Target, Gypsy retrotransposon integrase-like protein 1 from Plakobranchidae (possibly a single domain): MVPRVPLEKVPLVDFPFKRVALDIVGPINPPSEAGHRFILTLIDYATRYAEAVPLRKIDTETVAEALVDIYSRLGVPEEVLSDQGTQFMSDCMKEVCRLLGIK

Starting design, a 91-residue minibinder: GKMTEKEAKEVEKFLKKLFPGASERLIQKLTALNIFYIDEPELISEEAFKQFVHILVEEIAAGKGASEEEIEKLTEEVVKFAKKMMKKVSQ

Predicted starting complex, target first:
């Protein structure tokens, strides 16, 4: 069966969460009451939708777990723009893929 | 609890107006931080939120030679706006 009606609810040239800006702000001192010193921010370029996750530390595992929480709800973006170092972001993305079971 | 897309754009619009000439990236960070605090105020304290805001305001203002007093005033304005929006969203 072939659909004869276009998908009216999907933008033809702009897909949510195709391209996101990912950043970490901090540290703060003193930390929050729950011990958080950093906050991970993510914003979608197309929709301007924003996420933030407070973090206690910024090692690869901690950041990857926060990204998994976001991506499992919204999908994995095609492009991530970040002020963080290229090696650190690559390591985080490797861990995200491991946790989500993708290559 | 969660703010609407219209309310989120209101946050970004306020921040662009308060910080004319700030880079898009710095406005995005500040917007995401504000939306998070407004939507999830139990997850970080107002004092922690203010510290994160201060970091970003200092980065924006340092390029313009702003005094520490001006940075603190702008930080307080952001916090005040977030608290106002928090009341609006909870209605």
């Amino acid at each position: 069966m072939v659909p004869r009606v276009p998908l009216e609810k999907v933008p033809l040239v702009d897909f949510p969460f195709k391209r996101v800006a990912l950043d970490i702000v901090g540290p703060i001192n003193p930390p929050s009451e729950a011990g958080h010193r950093f906050i991970l921010t993510l914003i979608d370029y197309a929709t301007r939708y924003a996420e933030a996750v407070p973090l206690r530390k910024i090692d690869t595992e901690t950041v990857a777990e926060a990204l998994v929480d976001i991506y499992s709800r919204l999908g994995v973006p095609e492009e991530v723009l970040s002020d963080q170092g290229t090696q650190f972001m690559s390591d985080c993305m490797k861990e995200v893929c491991r946790l989500l079971g993708i290559k | 609890g969660k703010m609407t897309e219209k309310e989120a754009k209101e946050v970004e619009k306020f921040l662009k107006k308060l910080f004319p000439g700030a880079s898009e990236r710095l406005i995005q960070k500040l917007t995401a931080l504000n939306i998070f605090y407004i939507d999830e105020p139990e997850l970080i304290s107002e004092e922690a939120f203010k510290q994160f805001v201060h970091i970003l305001v200092e980065e924006i203002a340092a390029g313009k030679g702003a005094s520490e007093e001006e940075i603190e005033k702008l930080t307080e304005e952001v916090v005040k706006f977030a608290k106002k929006m928090m009341k609006k969203v909870s209605q």

The site lay across the target's strands and adjoining loops. Binder helix 2 covered target Ile39, Thr41 and Ile43, while helix 3 met target Val25 and Ile28. Target Asp23, Arg48 and Asp83 offered charged partners. None of these binders was made or assayed, so all structures and binding outcomes are computed predictions.

The first variant combined A32H and F52V, and its computed outcome against the starting design was strongly negative for binding. Binder Ala32 had rested on target Thr41, and binder Phe52 on target Val25, Ile28, Arg37, Phe38 and Ile39. The variant could not be placed reliably. Histidine may have crowded a tight spot, or valine left a hydrophobic patch unfilled, but the two effects were not separated.

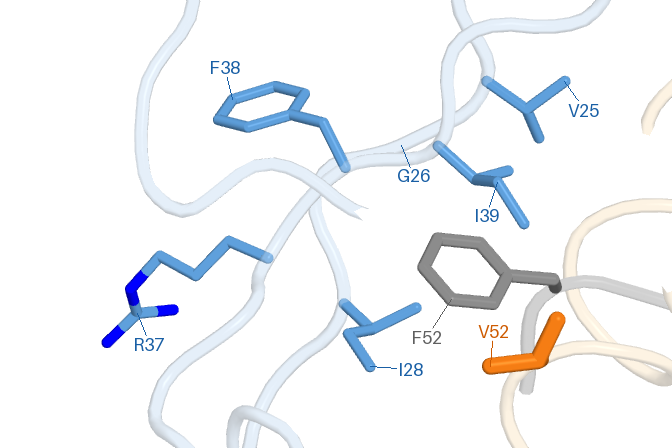
F52V laid onto the earlier pose near target Val25, Ile28 and Ile39, with the old side chain gray, the new one orange and target residues blue. Here and below, any dashes link polar atoms that lie close in one sampled model; some don't hold up in repeat predictions, and the text doesn't count them.

Under E24D, A48V and L56W, predicted affinity fell sharply. Binder Glu24 had formed a salt bridge with target Arg48, while binder Ala48 and Leu56 had touched target Ser32 and Val25, respectively. Again no trustworthy pose emerged. A shorter acid might miss the arginine, and the larger side chains might obstruct helix 3.

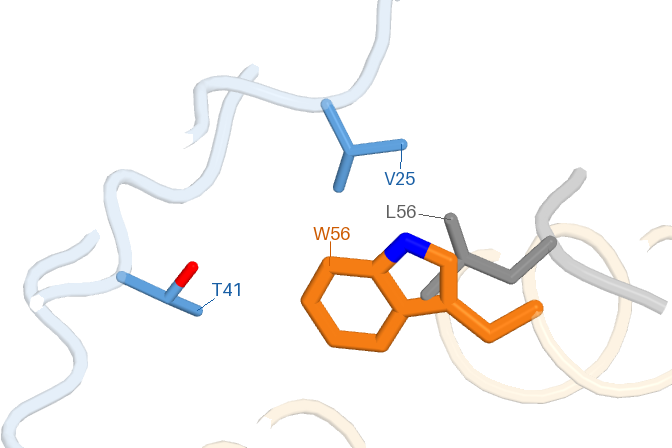
L56W beside target Val25 and Thr41.

Carrying Q28L and E76D, the binder was predicted to be much stronger than the starting design, and this variant became the best design so far. Binder Gln28 had lain against target Ile43 and Arg48; leucine kept both and added target Tyr45. Position 76 had no lasting target contact with either acid, and binder Lys16 now approached the like-charged target Arg48. A nonpolar side chain beside isoleucine and tyrosine was the likeliest explanation, although Q28L was not tried alone.

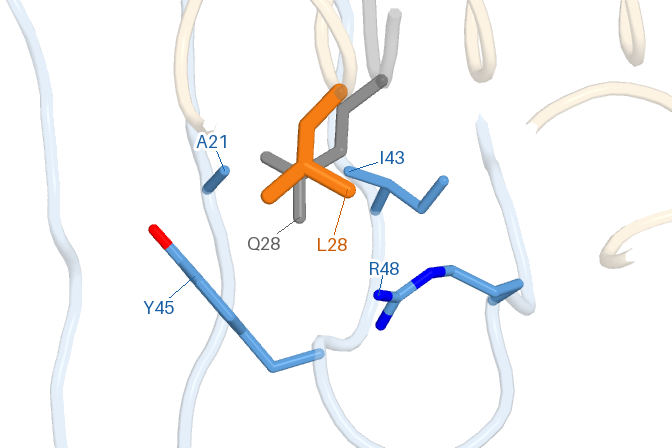
Q28L among target Ala21, Ile43, Tyr45 and Arg48.

Following E12F, the target was expected to be bound worse than by the best design so far. Binder Glu12 had packed against target Arg48 and formed a salt bridge with it. Phenylalanine met target Leu7 instead, and the pose shifted, separating binder Leu28 from target Tyr45 and binder Lys29 from its salt bridge with target Asp23. The acid probably helped hold the binder in register.

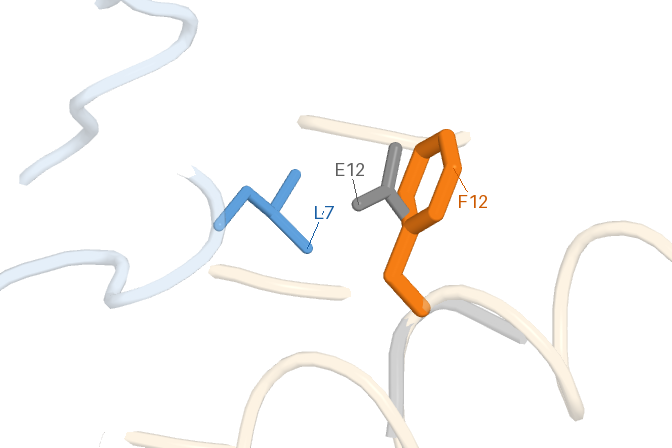
E12F near target Leu7, with the old binder laid onto the new pose.

The combination of E5D, L28R and I55L was computed to be strongly unfavorable for binding. Binder Asp5 only grazed target Thr47, where glutamate had packed. Binder Arg28 kept target Ile43 and Tyr45, hydrogen-bonding to the latter, and exchanged target Arg48 for Ala21. Binder Leu55 kept target Gly26 but lost Val25. Salt bridges to target Asp23 and Asp83 also disappeared. Placing a charge on a nonpolar patch and loosening helix 3 were both plausible costs.

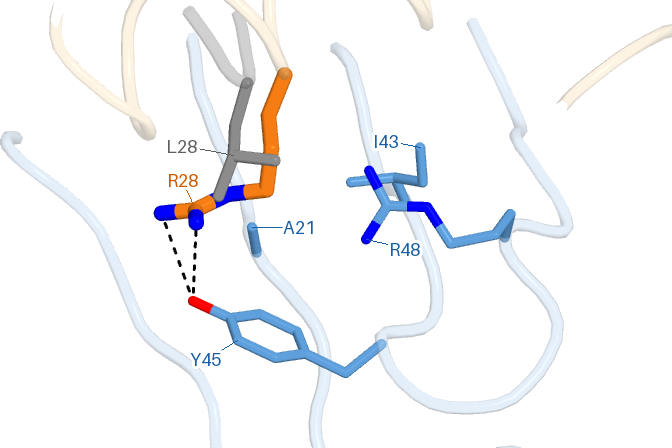
L28R among target Ala21, Ile43, Tyr45 and Arg48.

With A32Y alone, modelled affinity went down steeply. Binder Ala32 had sat against target Thr41 and Ile43, whereas tyrosine reached target Ala50 and hydrogen-bonded to the backbone of target Arg48. Binder Arg25 gained a backbone hydrogen bond to target Leu22 but lost its salt bridge to target Asp83, and binder Leu33 left target Ile39. The ring was probably too bulky for helix 2 to lie close against the strands.

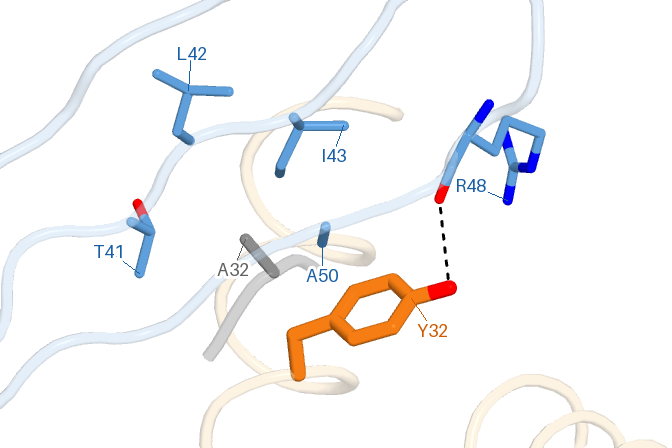
A32Y near target Thr41, Ile43, Arg48 and Ala50.

Carrying E5R, the binder was predicted to be no different from the best design so far. Binder Glu5 had packed on target Thr47; arginine merely brushed target Ala46 and Thr47, and binder Ala32 lost target Ile43. Tolerance of a charge reversal suggested a peripheral position.

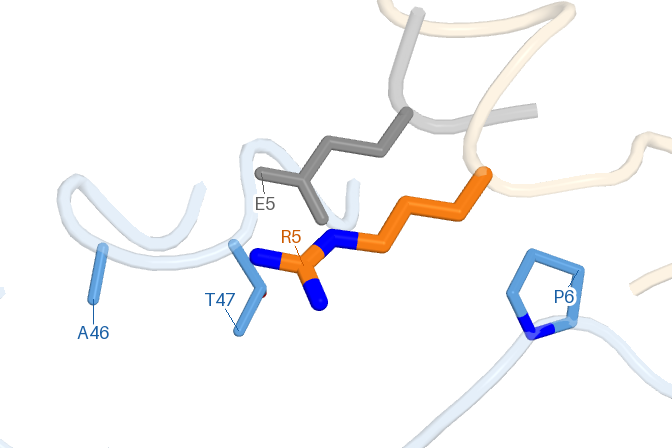
E5R near target Pro6, Ala46 and Thr47.

After F36R, the target was expected to be bound about as well as before. Binder Phe36 had covered target Ile39, Ala52 and Pro54. Arginine kept only Ala52, adding a hydrogen bond to its backbone. Nearby, binder Ala32 moved from target Thr41 and Ile43 to Ala50, and binder Lys29 gained target Thr41 while losing its salt bridge to target Asp83. The aromatic ring appeared dispensable.

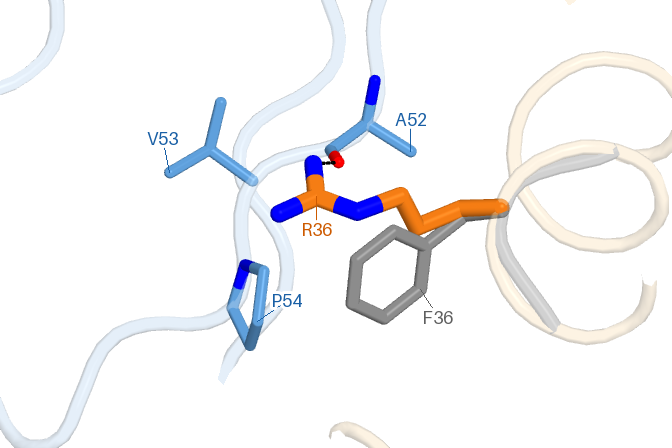
F36R near target Ala52, Val53 and Pro54, with the old binder laid onto the new pose.

For F36L, the computed outcome was positive for binding, and the substitution was carried forward. Leucine retained the phenylalanine's contacts with target Ala52 and Pro54 but not Ile39. Binder Glu24, Lys29 and Ala32 gained packing on target Arg48, Thr41 and Ala50, respectively, although binder Arg25 and Lys29 both lost salt bridges to target Asp83, and Lys29 lost another to target Asp23. A smaller side chain may have let the helix settle while still covering the proline, which arginine had not done.

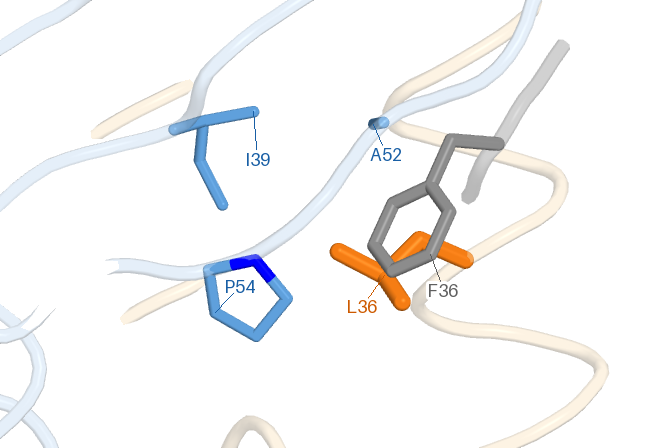
F36L beside target Ile39, Ala52 and Pro54.

Under E5R, S45D and E58K, predicted affinity went up, and all three were kept in the new best design so far. Binder positions 5 and 58 made no steady target contact before or after, nor had binder Ser45. Aspartate at this loop position packed on target Ser32 and Glu33 and hydrogen-bonded to the backbone of Glu33, despite their shared negative charge. Binder Leu43 also gained a backbone hydrogen bond to target His36. Better anchoring of the loop was a reasonable inference, but S45D was not isolated.

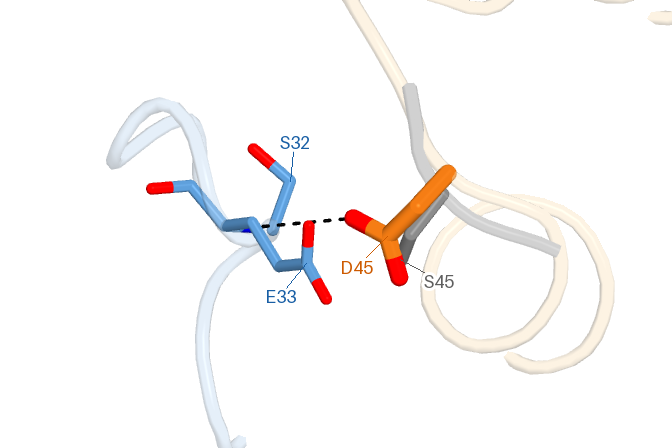
S45D beside target Ser32 and Glu33.

With E42D, the binder was predicted to be about as strong as the best design so far. Both acids at this binder loop position only skimmed target Ala34, so shortening the side chain presumably had little to disturb.

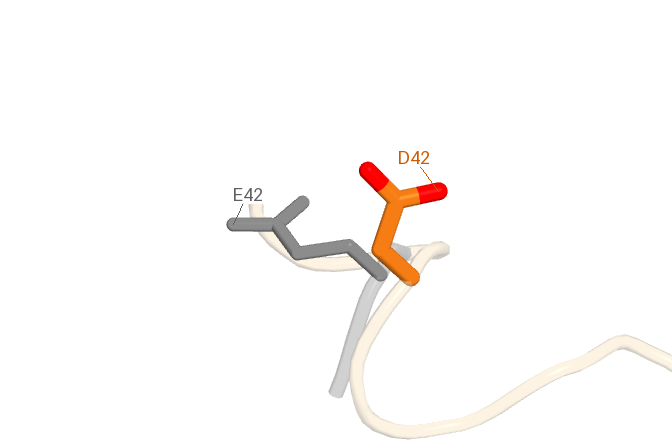
E42D, with no target residue close enough to be drawn.

Following F14Y and I71K, modelled binding stayed about level. Neither binder position, in helices 1 and 4, held a target contact before or after, which probably explained why the added polarity mattered little.

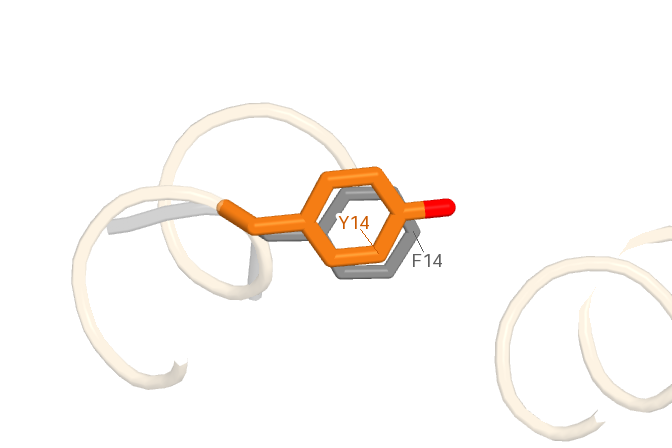
F14Y, with no target residue near enough to show.

Computed against the best design so far, Q51D was flat for binding. Binder Gln51 had packed on target Ile28 and hydrogen-bonded to the backbone of target Asn29 and Pro30. The shorter aspartate kept only the packing, suggesting that those hydrogen bonds contributed little overall.

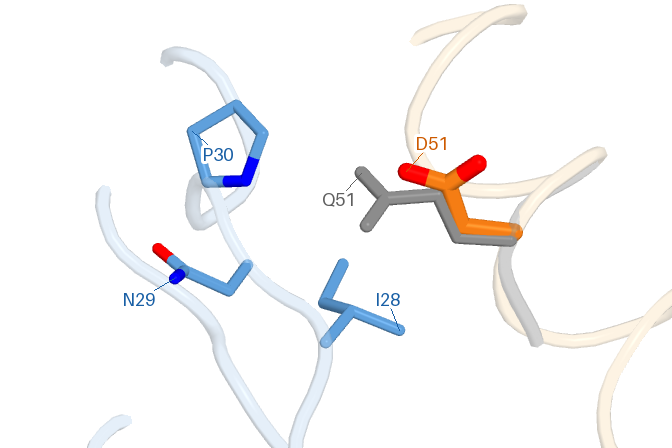
Q51D beside target Ile28, Asn29 and Pro30.

Under L43D, predicted affinity held steady. Binder Leu43 had packed on target His36 and Pro54. Aspartate gave up the His36 packing but kept Pro54 and the backbone hydrogen bond to His36. That bond needs no particular side chain, which may explain the tolerance.

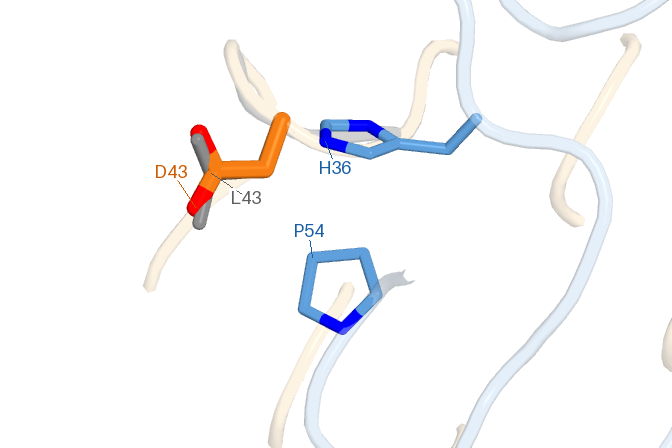
L43D beside target His36 and Pro54.

Carrying L28V, L43I and D45N, the binder was predicted to be weaker than the best design so far. The shorter binder Val28 kept target Ile43 but lost Tyr45. Binder Ile43 kept target Pro54 but lost both packing and the backbone hydrogen bond to target His36. Binder Asn45 kept target Ser32 and the hydrogen bond to target Glu33, shedding the charge repulsion along with the Glu33 packing. Elsewhere, binder Glu24 left target Tyr45 and binder Ala32 left target Ala50 and Glu51, while binder Arg25 gained a backbone hydrogen bond to target Leu81. Looser contact along both helix 2 and the loop could account for the decline.

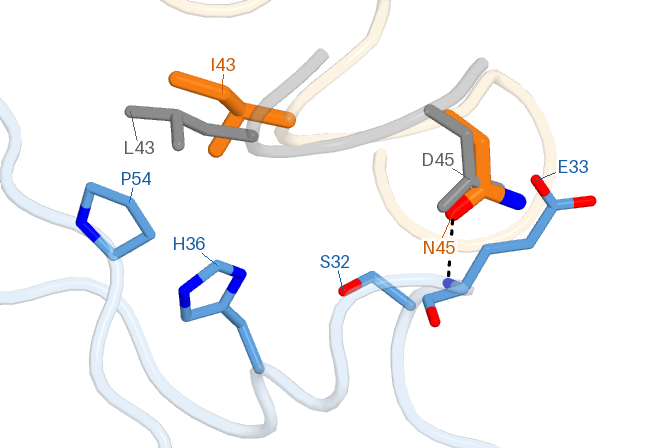
L43I and D45N near target Ser32, Glu33, His36 and Pro54.

After R5K, the target was expected to be bound as well as by the best design so far. Both side chains at binder position 5 were positively charged, and neither touched the target consistently.

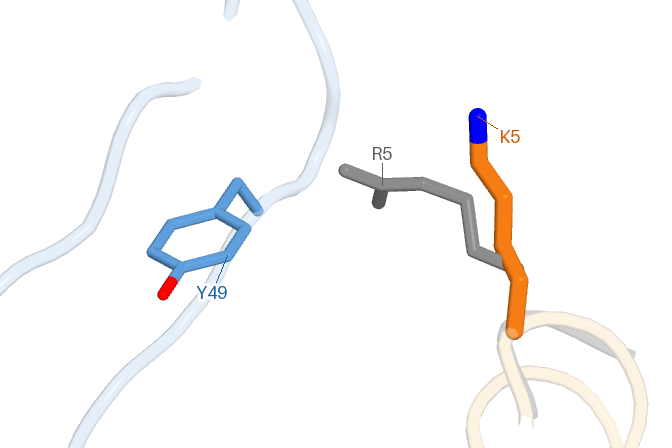
R5K near target Tyr49.

The best design overall carried E5R, Q28L, F36L, S45D, E58K and E76D. Its interface was modelled with confidence, and its predicted binding was far better than that of the starting design.

Final sequence: GKMTRKEAKEVEKFLKKLFPGASERLILKLTALNILYIDEPELIDEEAFKQFVHILVKEIAAGKGASEEEIEKLTDEVVKFAKKMMKKVSQ

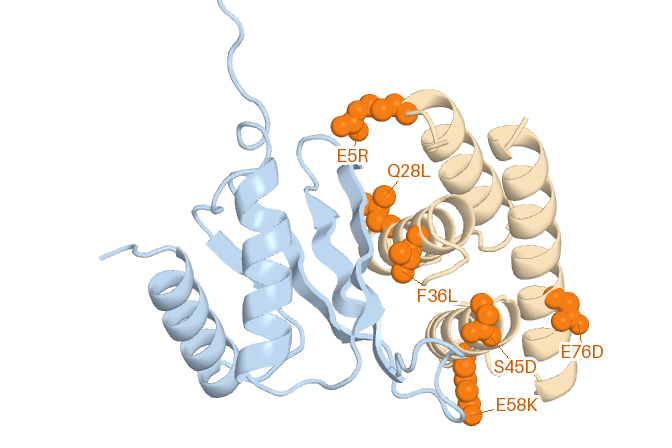
The final complex, with the target pale blue, the binder pale orange and side chains that differ from the start as orange spheres.

For this target, the predictions favored close nonpolar packing along binder helix 2: leucine at 28 against target Ile43 and Tyr45, a small residue at 32, and leucine at 36 on target Ala52 and Pro54. They supported keeping binder Glu12 paired with target Arg48. The best design also retained binder Glu24 at that arginine, Arg25 at target Asp23, and Phe52, Ile55 and Leu56 around target Val25, although none was varied alone. In the binder loop, the favored arrangement had backbone hydrogen bonding from position 43 to target His36, and Asp45 against target Ser32 and Glu33.

The predictions argued against an aromatic ring at binder position 12 or 32 and, less certainly because substitutions were combined, against arginine or valine at 28, shrinking 52, or enlarging 48 and 56. Binder positions 5, 14, 42, 51 and 71 tolerated the changes described with little predicted effect, and salt bridges to target Asp83 appeared expendable.